Antibody mutations against the Thermotogae iron-only hydrogenase system regulator

The surface this antibody Fv covers is mostly beta sheet, with a helix along one side. It mixes exposed hydrophobic side chains with lysines, arginines and accessible strand backbone. The target is the iron-only hydrogenase system regulator from Thermotogae, possibly just one domain of it. Nothing here has been made or tested: structures and binding effects are all predictions.

Target sequence: MENFYSINIVVGKRSESYDKVNEILHNFSKYIKLRVGYPIEEEDSAVIFILFKGNNDILGSFTGKLGQIKYVKVKSMLIKKEG

Starting design: VH: QVQLVQSGAEVKKPGSSVKVSCKASGGDIEVYIISWVRQAPGQGLEWMGWILPILGVTNYAQKFQGRVIITADESSNTAYMELNSLKSEDTAVYYCAKIWTYDPDSGSNSITGALDIWGQGTMVTVSS VL: DIVLTQTPLSLPVSLGDQASISCRSSQSFVDLDGNDLLHWYLQKPGQSPKLLIYKVSNRFSGVPDRFSGSGSGTDFTLKISRVEAEDLGVYFCSQSDPGLRVTFGAGTKLELK

This is the structural model for those sequences.
């Protein structure tokens, strides 16, 4: 069962962490339906919004990998069940 | 292949409203950002606003704030643009277009903001 | 408000000519990777606009390599190395901001002399 999720990624110390975030986003690209990034230049940070379609296992893998990155915080919310 | 098919031409009187439809095929409108753009005869393109249907979020150009209402209906896979209090200056072709949000083949991890798929356009004529 | 200024507004050419169209923006917008969010569209007579170039220099699918884009910051250029009959129409530059608000230039009509 696949669901839609909204996922917010807070990228702190963007100069150090953003490349690792990008690698993970690329590896999960088939599950990402929308990606919007907002820079916060004066804080060397960014917020990335993701519209994600997948099952709970894929979501857990995605958010877990992102959460392992230093200075990165991830929050997901179920929007809609497919079904 | 994603396609956007719009409703037919309309002739309206000043002071009335028009509602143009934009039906998606080959894709799910709920996950598209659908933008509306108009073009008066012999003139350039003018962005009106967009909707992301799954979140119900809209963003309107300042010029149209208070007169335009953009909606979507999941069950019919259709977006709508309603323009109220019509004036002769609103005579234009109205386009819906999909914002190209992610392209895994390009390797881009950022939204481009480009409009990759356009509807065929709907002529709205406001005659006094 | 963002203003995009295209020059020239009319560009008469002969087939086979090189064509160059300028777009100047009042404000720069970039994505998280530093790419300028400036795009080009071609509208042929009686048709909807079609995406030609995205993020300054990237050709959209099916766009011939005679089209090239360049520039950065606030100054951008679209070039056609050898104009063909199918290239005639109106070219629009467009800029999007991070909130996906869109601005269009006034257009440049590419037409035969």

Numbering runs sequentially along each chain and follows no antibody scheme. Binder residues carry VH or VL, and all others belong to the target. At the start, the first two VH loops cover Phe4, Leu34, Phe49, Leu51 and Ile79, CDR-H3 follows the strand around Arg35, and VL reaches Tyr18 and Tyr38. Each round mutates the best design so far, which I call the reference.

Round 1. With VH tryptophan 100 to lysine and VL phenylalanine 60 to tyrosine in place, the target is predicted to be engaged better than by the starting design. Neither position, in CDR-H3 and CDR-L2 respectively, touches the target consistently before or after. Elsewhere, VL Leu32 gains a backbone hydrogen bond to Arg14, while VH Thr101 leaves Leu34. The benefit may be indirect, through loop shape. Both mutations carry forward.

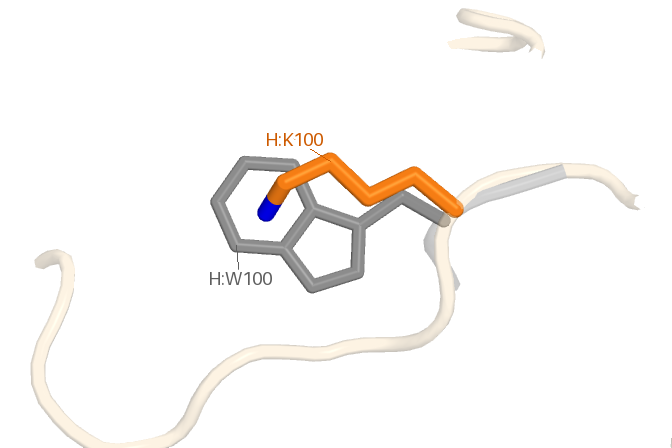
VH tryptophan 100 to lysine, with no target residue near enough to draw; close-ups show old side chains in gray, new ones in orange and target residues in blue. These views use one predicted model apiece and draw its polar contacts as dashes; the description keeps to bonds found in a majority of the models.

Round 2. Assuming the binder acquires VH isoleucine 54 to aspartate, VH proline 104 to alanine and VL aspartate 33 to glutamate, the modelled complex is far less stable. The variant has no reliable placement, so only the old contacts can guide us. VH Ile54 lies against Phe4, Leu51, Ile79 and Lys80, VH Pro104 meets Ser29, and VL Asp33 hydrogen-bonds to Tyr18. Putting a charge on that largely hydrophobic CDR-H2 patch is a plausible culprit. The reference stays.

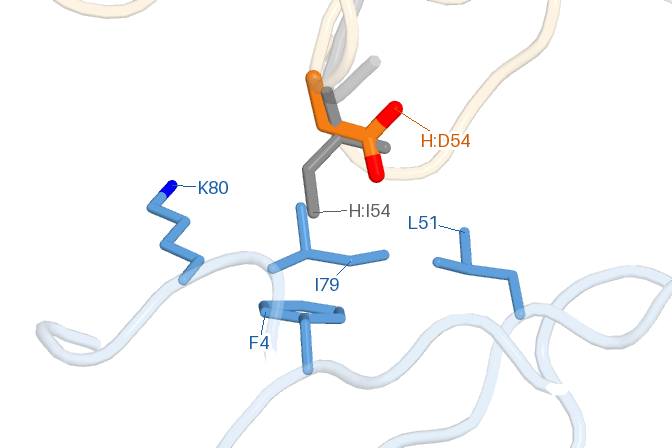
VH isoleucine 54 to aspartate, laid onto the earlier pose, with Phe4, Leu51, Ile79 and Lys80.

Round 3. Together, VH tyrosine 32 to asparagine, VH isoleucine 111 to aspartate and VL glycine 99 to leucine are expected to raise affinity. VL Leu99 adds a CDR-L3 contact with Tyr38, where glycine has no side chain to offer. VH Asp111 gives up side-chain contact with Arg35 and Val36 but keeps Leu34 and the backbone-to-backbone hydrogen bond with Arg35. VH position 32 has no lasting contact either way. Covering the aromatic ring may help, though credit cannot be divided. This becomes the reference.

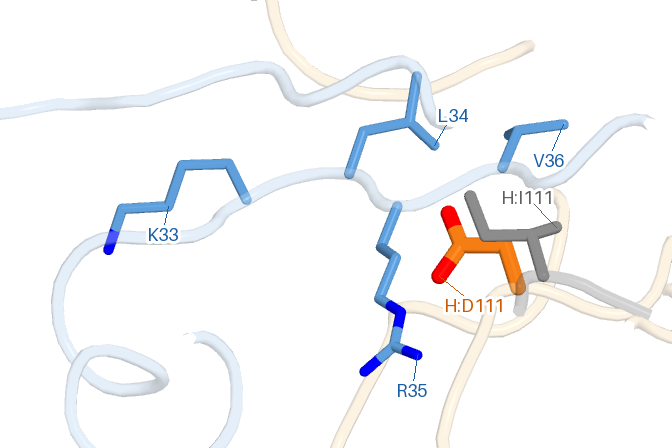
VH isoleucine 111 to aspartate beside Lys33, Leu34, Arg35 and Val36.

Round 4. For VH tyrosine 102 to threonine, VH aspartate 111 to glutamine and VL aspartate 33 to isoleucine, the predicted effect on binding is strongly unfavorable. VH Tyr102 spans Ser29, Ile32 and Arg35, whereas the small threonine only grazes Leu34 and Arg35. VL Ile33 still touches Tyr18 but cannot hydrogen-bond to it. VH Gln111 keeps the backbone bond and adds Val36. The VH Ser110 contact with Arg35 and the VL Leu32 bond to Arg14 also disappear. None of this is kept.

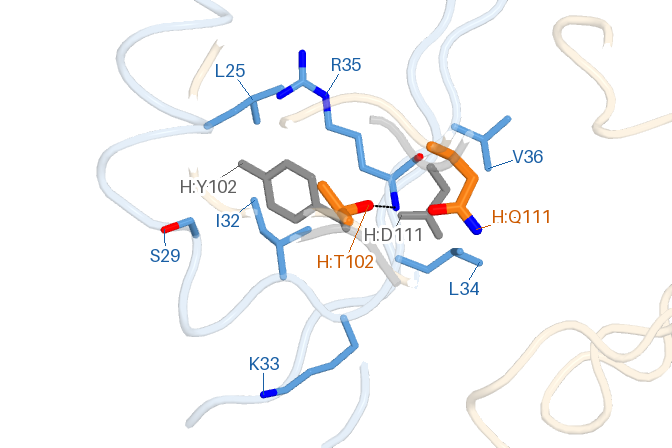
VH aspartate 111 to glutamine and tyrosine 102 to threonine, with Ser29, Ile32, Leu34, Arg35 and Val36.

Round 5. With VH aspartate 111 to glutamine, VL aspartate 33 to isoleucine and VL leucine 100 to phenylalanine, predicted engagement is much worse than for the reference. VL position 100 touches Val36 with either side chain. VH Gln111 trades Leu34 and the Arg35 backbone bond for Val36 and a bond to the Gly37 backbone, and the Tyr18 hydrogen bond is again missing. Since VH Tyr102 is intact here, the two mutations shared with round 4 come under suspicion. The reference holds.

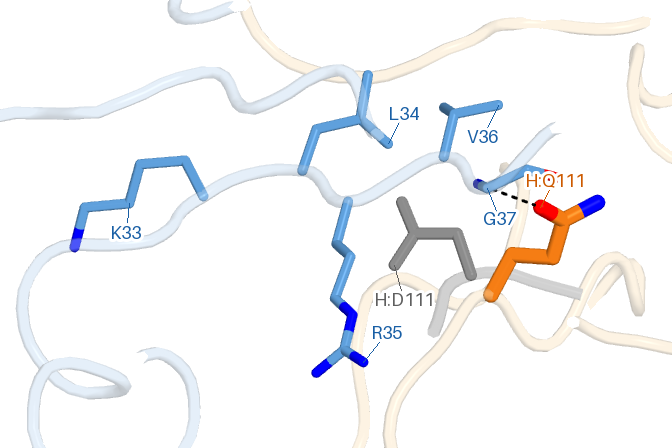
VH aspartate 111 to glutamine along the strand from Lys33 to Gly37.

Round 6. If the binder takes VH isoleucine 33 to valine, VH tyrosine 102 to leucine and VL proline 98 to glycine, the complex is predicted to be less stable. VH Val33 still reaches Leu34, but VH Leu102 retains only Ile32 and Arg35, and VH Pro104 also leaves Ser29. VL Pro98 rests on Tyr38 and Pro39, while glycine merely brushes Val36 through Tyr38. Smaller side chains probably cost more than VH Ile54 recovers by touching Lys80. All three are dropped.

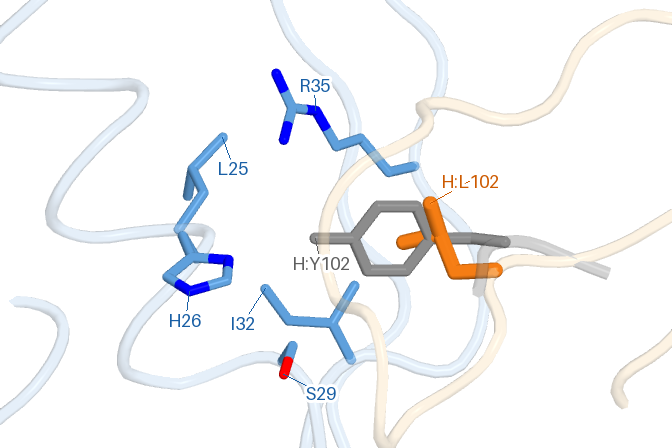
VH tyrosine 102 to leucine near Ser29, Ile32 and Arg35.

Round 7. VH valine 31 to tyrosine, VH leucine 52 to valine and VH serine 110 to arginine are expected to lower affinity sharply. VH Tyr31 keeps Phe4 but loses Leu51, and the shorter VH Val52 reaches neither Leu34 nor Phe49. VH Arg110 hydrogen-bonds to His26 but brings positive charge close to Arg35, which the serine simply touches. Thinner hydrophobic coverage and repulsion could both contribute. The reference is unchanged.

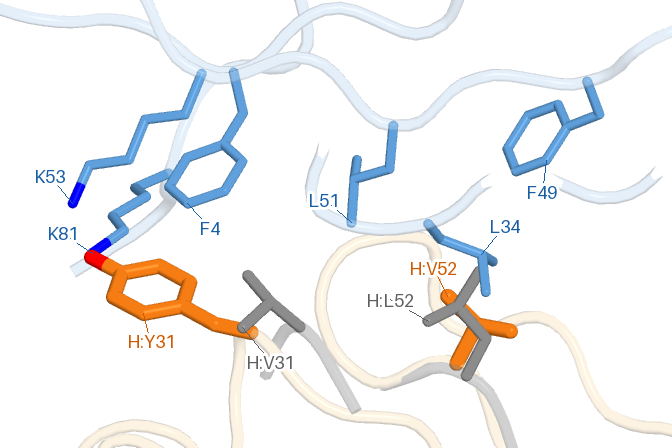
VH valine 31 to tyrosine and leucine 52 to valine, with Phe4, Leu34, Phe49 and Leu51.

Round 8. The computed effect of VH glutamate 30 to leucine, VH aspartate 111 to glutamate and VH alanine 114 to tyrosine is favorable for binding. In CDR-H1, the glutamate hardly reaches Lys80 in the reference, while leucine lies against it, plausibly using the lysine's hydrocarbon stem. VH Glu111 preserves the Arg35 backbone bond and shifts its side-chain contact from Leu34 to Arg35. Acid beside arginine is sensible, although no salt bridge appears. VH position 114 has no steady contact before or after. All three enter the reference.

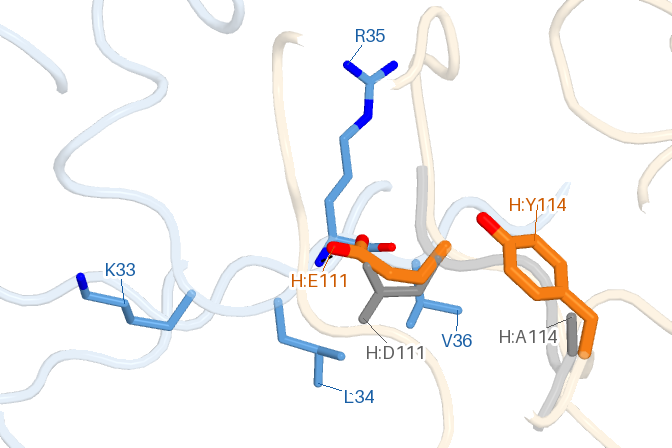
VH aspartate 111 to glutamate and alanine 114 to tyrosine, with Lys33 through Val36.

Round 9. With VH leucine 52 to phenylalanine and VL leucine 32 to serine, the target is modelled as far less well engaged. VH Phe52 adds Phe49 to its Leu34 and Leu51 contacts, and VH Glu111 gains a bond to the Gly37 backbone. However, VL Leu32 fills a pocket formed by Tyr18, Gly37, Pro39, Ala46 and Ile48. Serine replaces that fit and the Arg14 backbone bond with hydrogen bonds to Tyr18 and Arg35, probably a poor exchange for a buried leucine. Neither is kept.

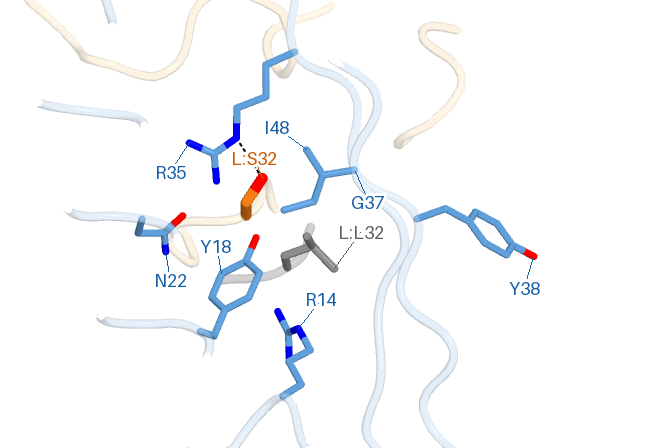
VL leucine 32 to serine among Arg14, Tyr18, Arg35, Gly37 and Ile48.

Round 10. Given VH leucine 30 to aspartate and VH threonine 101 to tyrosine, the complex should be much less stable, according to the prediction. VH Asp30 forms a salt bridge to Lys80 in place of the leucine contact. VH Tyr101 reaches Leu34 and Arg35, where threonine makes no steady contact, and VH Glu111 bonds to the Gly37 backbone. These apparent gains do not explain the result. The reference stays.

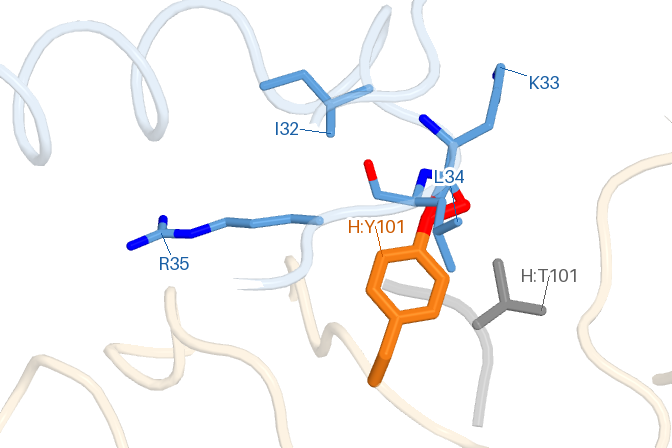
VH threonine 101 to tyrosine near Ile32 through Arg35, with the old binder laid onto the new pose.

Round 11. VH leucine 30 to isoleucine with VL aspartate 31 to threonine is expected to reduce affinity. VH position 30 still meets Lys80, and VL position 31 still only skims Arg14, so the contacts offer no explanation. Altered branching or the loss of negative charge near Arg14 might matter. Both are discarded.

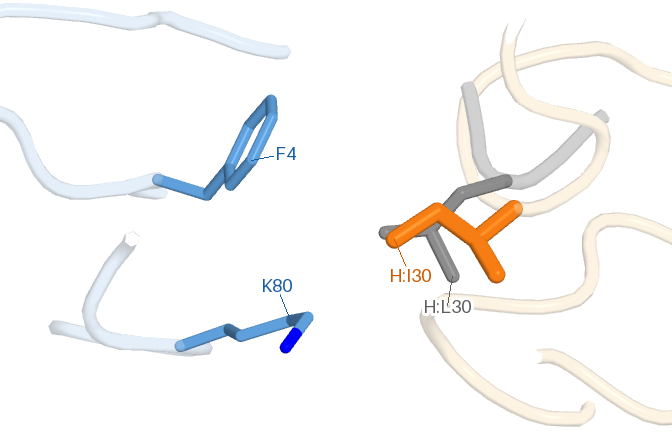
VH leucine 30 to isoleucine, with Phe4 and Lys80.

Round 12. VH threonine 101 to valine plus VH glutamate 111 to aspartate comes out as unfavorable for predicted binding. VH Val101 gains Leu34. VH Asp111 leaves Arg35, backbone bond included, for Val36 and a bond to the Gly37 backbone. Aspartate holds the Arg35 bond in round 3, so its effect seems to depend on the surrounding residues. The reference is retained.

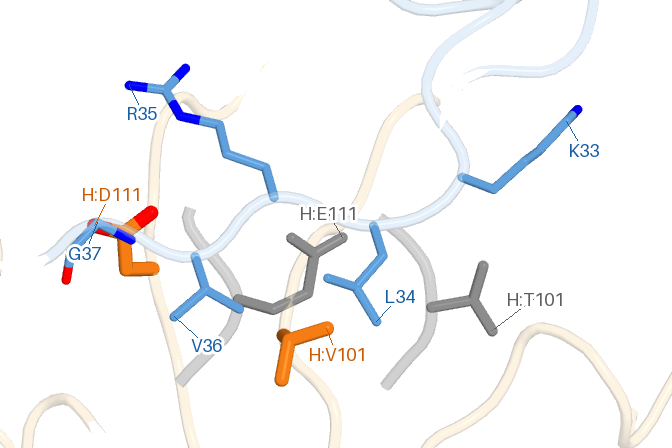
VH glutamate 111 to aspartate and threonine 101 to valine, with Leu34 through Gly37.

Round 13. Once VH asparagine 109 to leucine and VL leucine 32 to phenylalanine are in place, computed engagement falls far below the reference. VH Leu109 keeps its backbone bond to Arg35 and adds Asn22, Leu25 and His26 on the helix. VL Phe32 gains contact with Arg14 and a backbone bond to Tyr18, but loses Gly37 and Pro39. The ring may fit this pocket poorly, though its effect is not isolated. Neither carries forward.

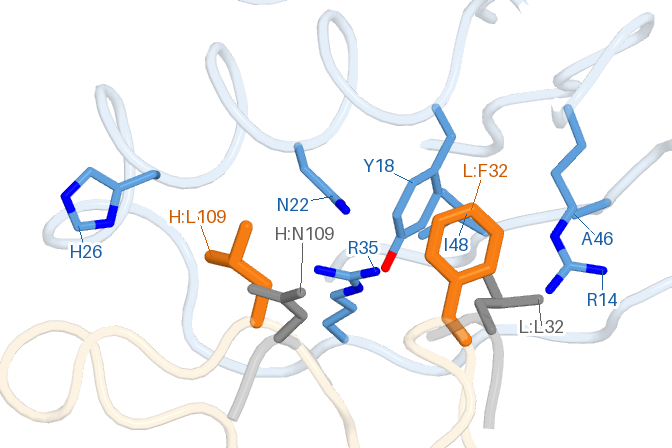
VL leucine 32 to phenylalanine and VH asparagine 109 to leucine, with Arg14, Tyr18, Asn22, His26, Arg35 and Ile48.

Round 14. Assuming VH serine 110 to tyrosine, VL aspartate 31 to isoleucine and VL proline 98 to lysine, the predicted complex is far less stable. VH Tyr110 keeps Arg35, adds Asn22 and hydrogen-bonds to His26, while VL Lys98 retains Tyr38 and Pro39. VL Ile31 loses the faint Arg14 contact. Its neighbors suffer too: VL Leu32 touches Arg14 without bonding to it, and VL Asp33 loses its Tyr18 bond. A disturbed CDR-L1 is one possible cause. The reference stands.

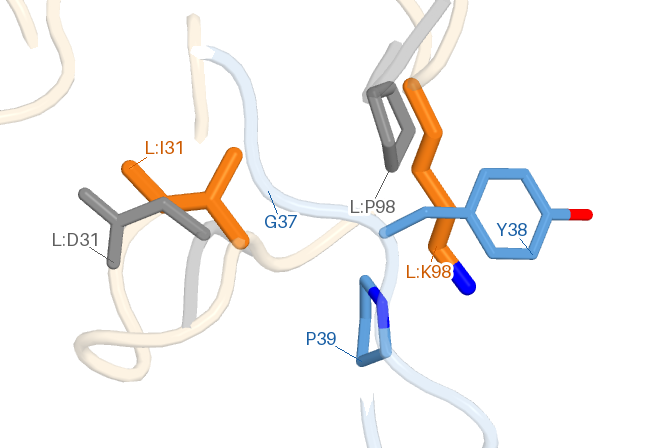
VL proline 98 to lysine and aspartate 31 to isoleucine, with Gly37, Tyr38 and Pro39.

Round 15. VL leucine 32 to isoleucine and VL aspartate 33 to asparagine are expected to weaken binding. VL Ile32 keeps all the pocket contacts and touches Arg14, but its backbone bond to Arg14 goes. VL Asn33 stays against Tyr18 without the hydrogen bond, perhaps because an amide is a weaker acceptor than a carboxylate. Hydrophobic coverage alone seems insufficient here. Both are dropped.

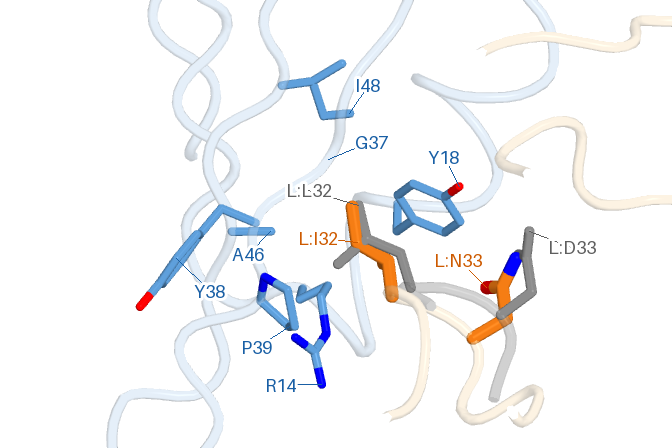
VL leucine 32 to isoleucine and aspartate 33 to asparagine, with Arg14, Tyr18, Gly37, Pro39, Ala46 and Ile48.

Round 16. For VH isoleucine 54 to leucine, VH glutamate 111 to tyrosine and VL proline 98 to threonine, the modelled effect is highly unfavorable. VH Leu54 keeps Leu51 and Ile79 but misses Phe4, and VL Thr98 keeps Pro39 but misses Tyr38. VH Tyr111 moves from Arg35 to Val36 and Gly37, bonding to the Gly37 backbone. Two aromatic contacts and the Arg35 pairing go together, so any could be responsible. The reference is unchanged.

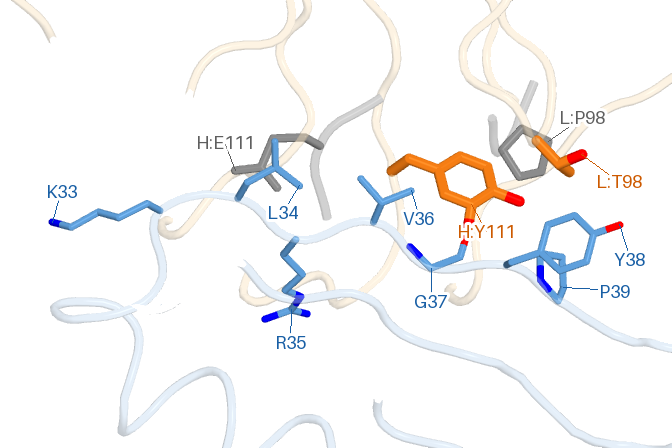
VH glutamate 111 to tyrosine and VL proline 98 to threonine, along Lys33 through Pro39.

Round 17. With VH leucine 55 to lysine, VH proline 104 to isoleucine and VL aspartate 33 to isoleucine, the target is predicted to be engaged far worse. No trustworthy binding geometry emerges. In the reference, VH Leu55 covers Phe49 and Ile79, VH Pro104 grazes Ser29 and VL Asp33 bonds to Tyr18. As in round 2, charge on the hydrophobic patch is suspect, but both rounds also change the same two other positions. These mutations are not kept.

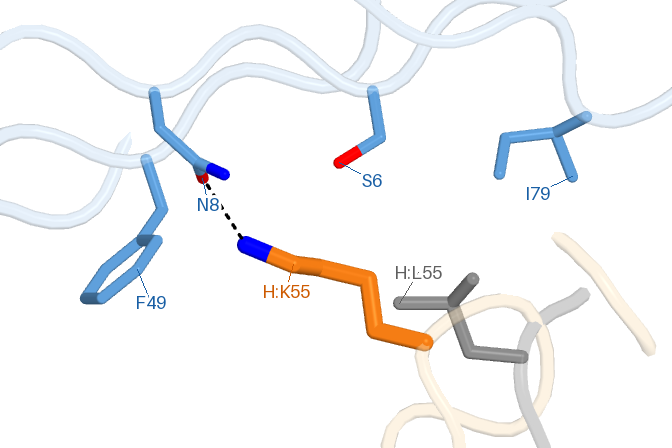
VH leucine 55 to lysine near Ser6, Asn8, Phe49 and Ile79.

The best design overall is the one from round 8, with a confidently modelled interface and far better predicted binding than the start. It carries VH Leu30, Asn32, Lys100, Glu111 and Tyr114, plus VL Tyr60 and Leu99.

Final design: VH: QVQLVQSGAEVKKPGSSVKVSCKASGGDILVNIISWVRQAPGQGLEWMGWILPILGVTNYAQKFQGRVIITADESSNTAYMELNSLKSEDTAVYYCAKIKTYDPDSGSNSETGYLDIWGQGTMVTVSS VL: DIVLTQTPLSLPVSLGDQASISCRSSQSFVDLDGNDLLHWYLQKPGQSPKLLIYKVSNRYSGVPDRFSGSGSGTDFTLKISRVEAEDLGVYFCSQSDPLLRVTFGAGTKLELK

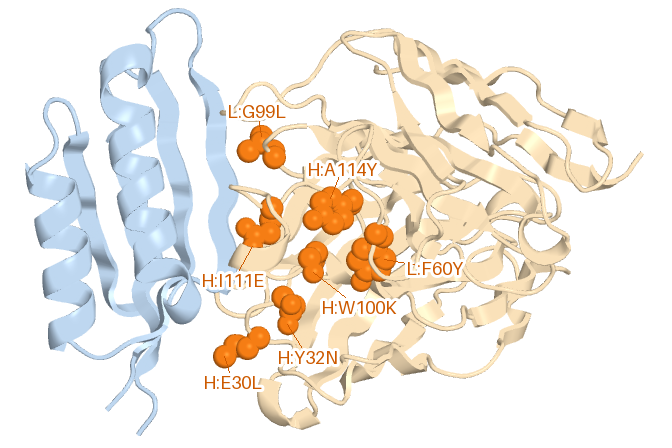
The final complex, with the target pale blue, the binder pale orange and side chains that differ from the start as orange spheres.

So what does this target want? Every round changes several residues, so these preferences are inferences. The predictions favor aliphatic side chains at VH 31, 33, 52, 54 and 55 over Phe4, Leu34, Phe49, Leu51 and Ile79, with VH Leu30 against Lys80 and framework VH Glu74 supplying the salt bridge. In CDR-H3, they favor tyrosine at VH 102, a small residue at VH 110, glutamate at VH 111, and backbone bonds from VH 109 and 111 to Arg35. On the other side, they favor VL Leu32 filling the pocket beside Tyr18, VL Asp33 hydrogen-bonding to that tyrosine, and VL Pro98, Leu99 and Leu100 covering Val36, Tyr38 and Pro39.

They disfavor charge on the hydrophobic patch, positive charge beside Arg35, smaller side chains at established contacts and replacing VL Leu32 or Asp33. Be wary, too, of extra contacts with His26 or the Gly37 backbone from CDR-H3, which appear only in designs predicted to bind worse.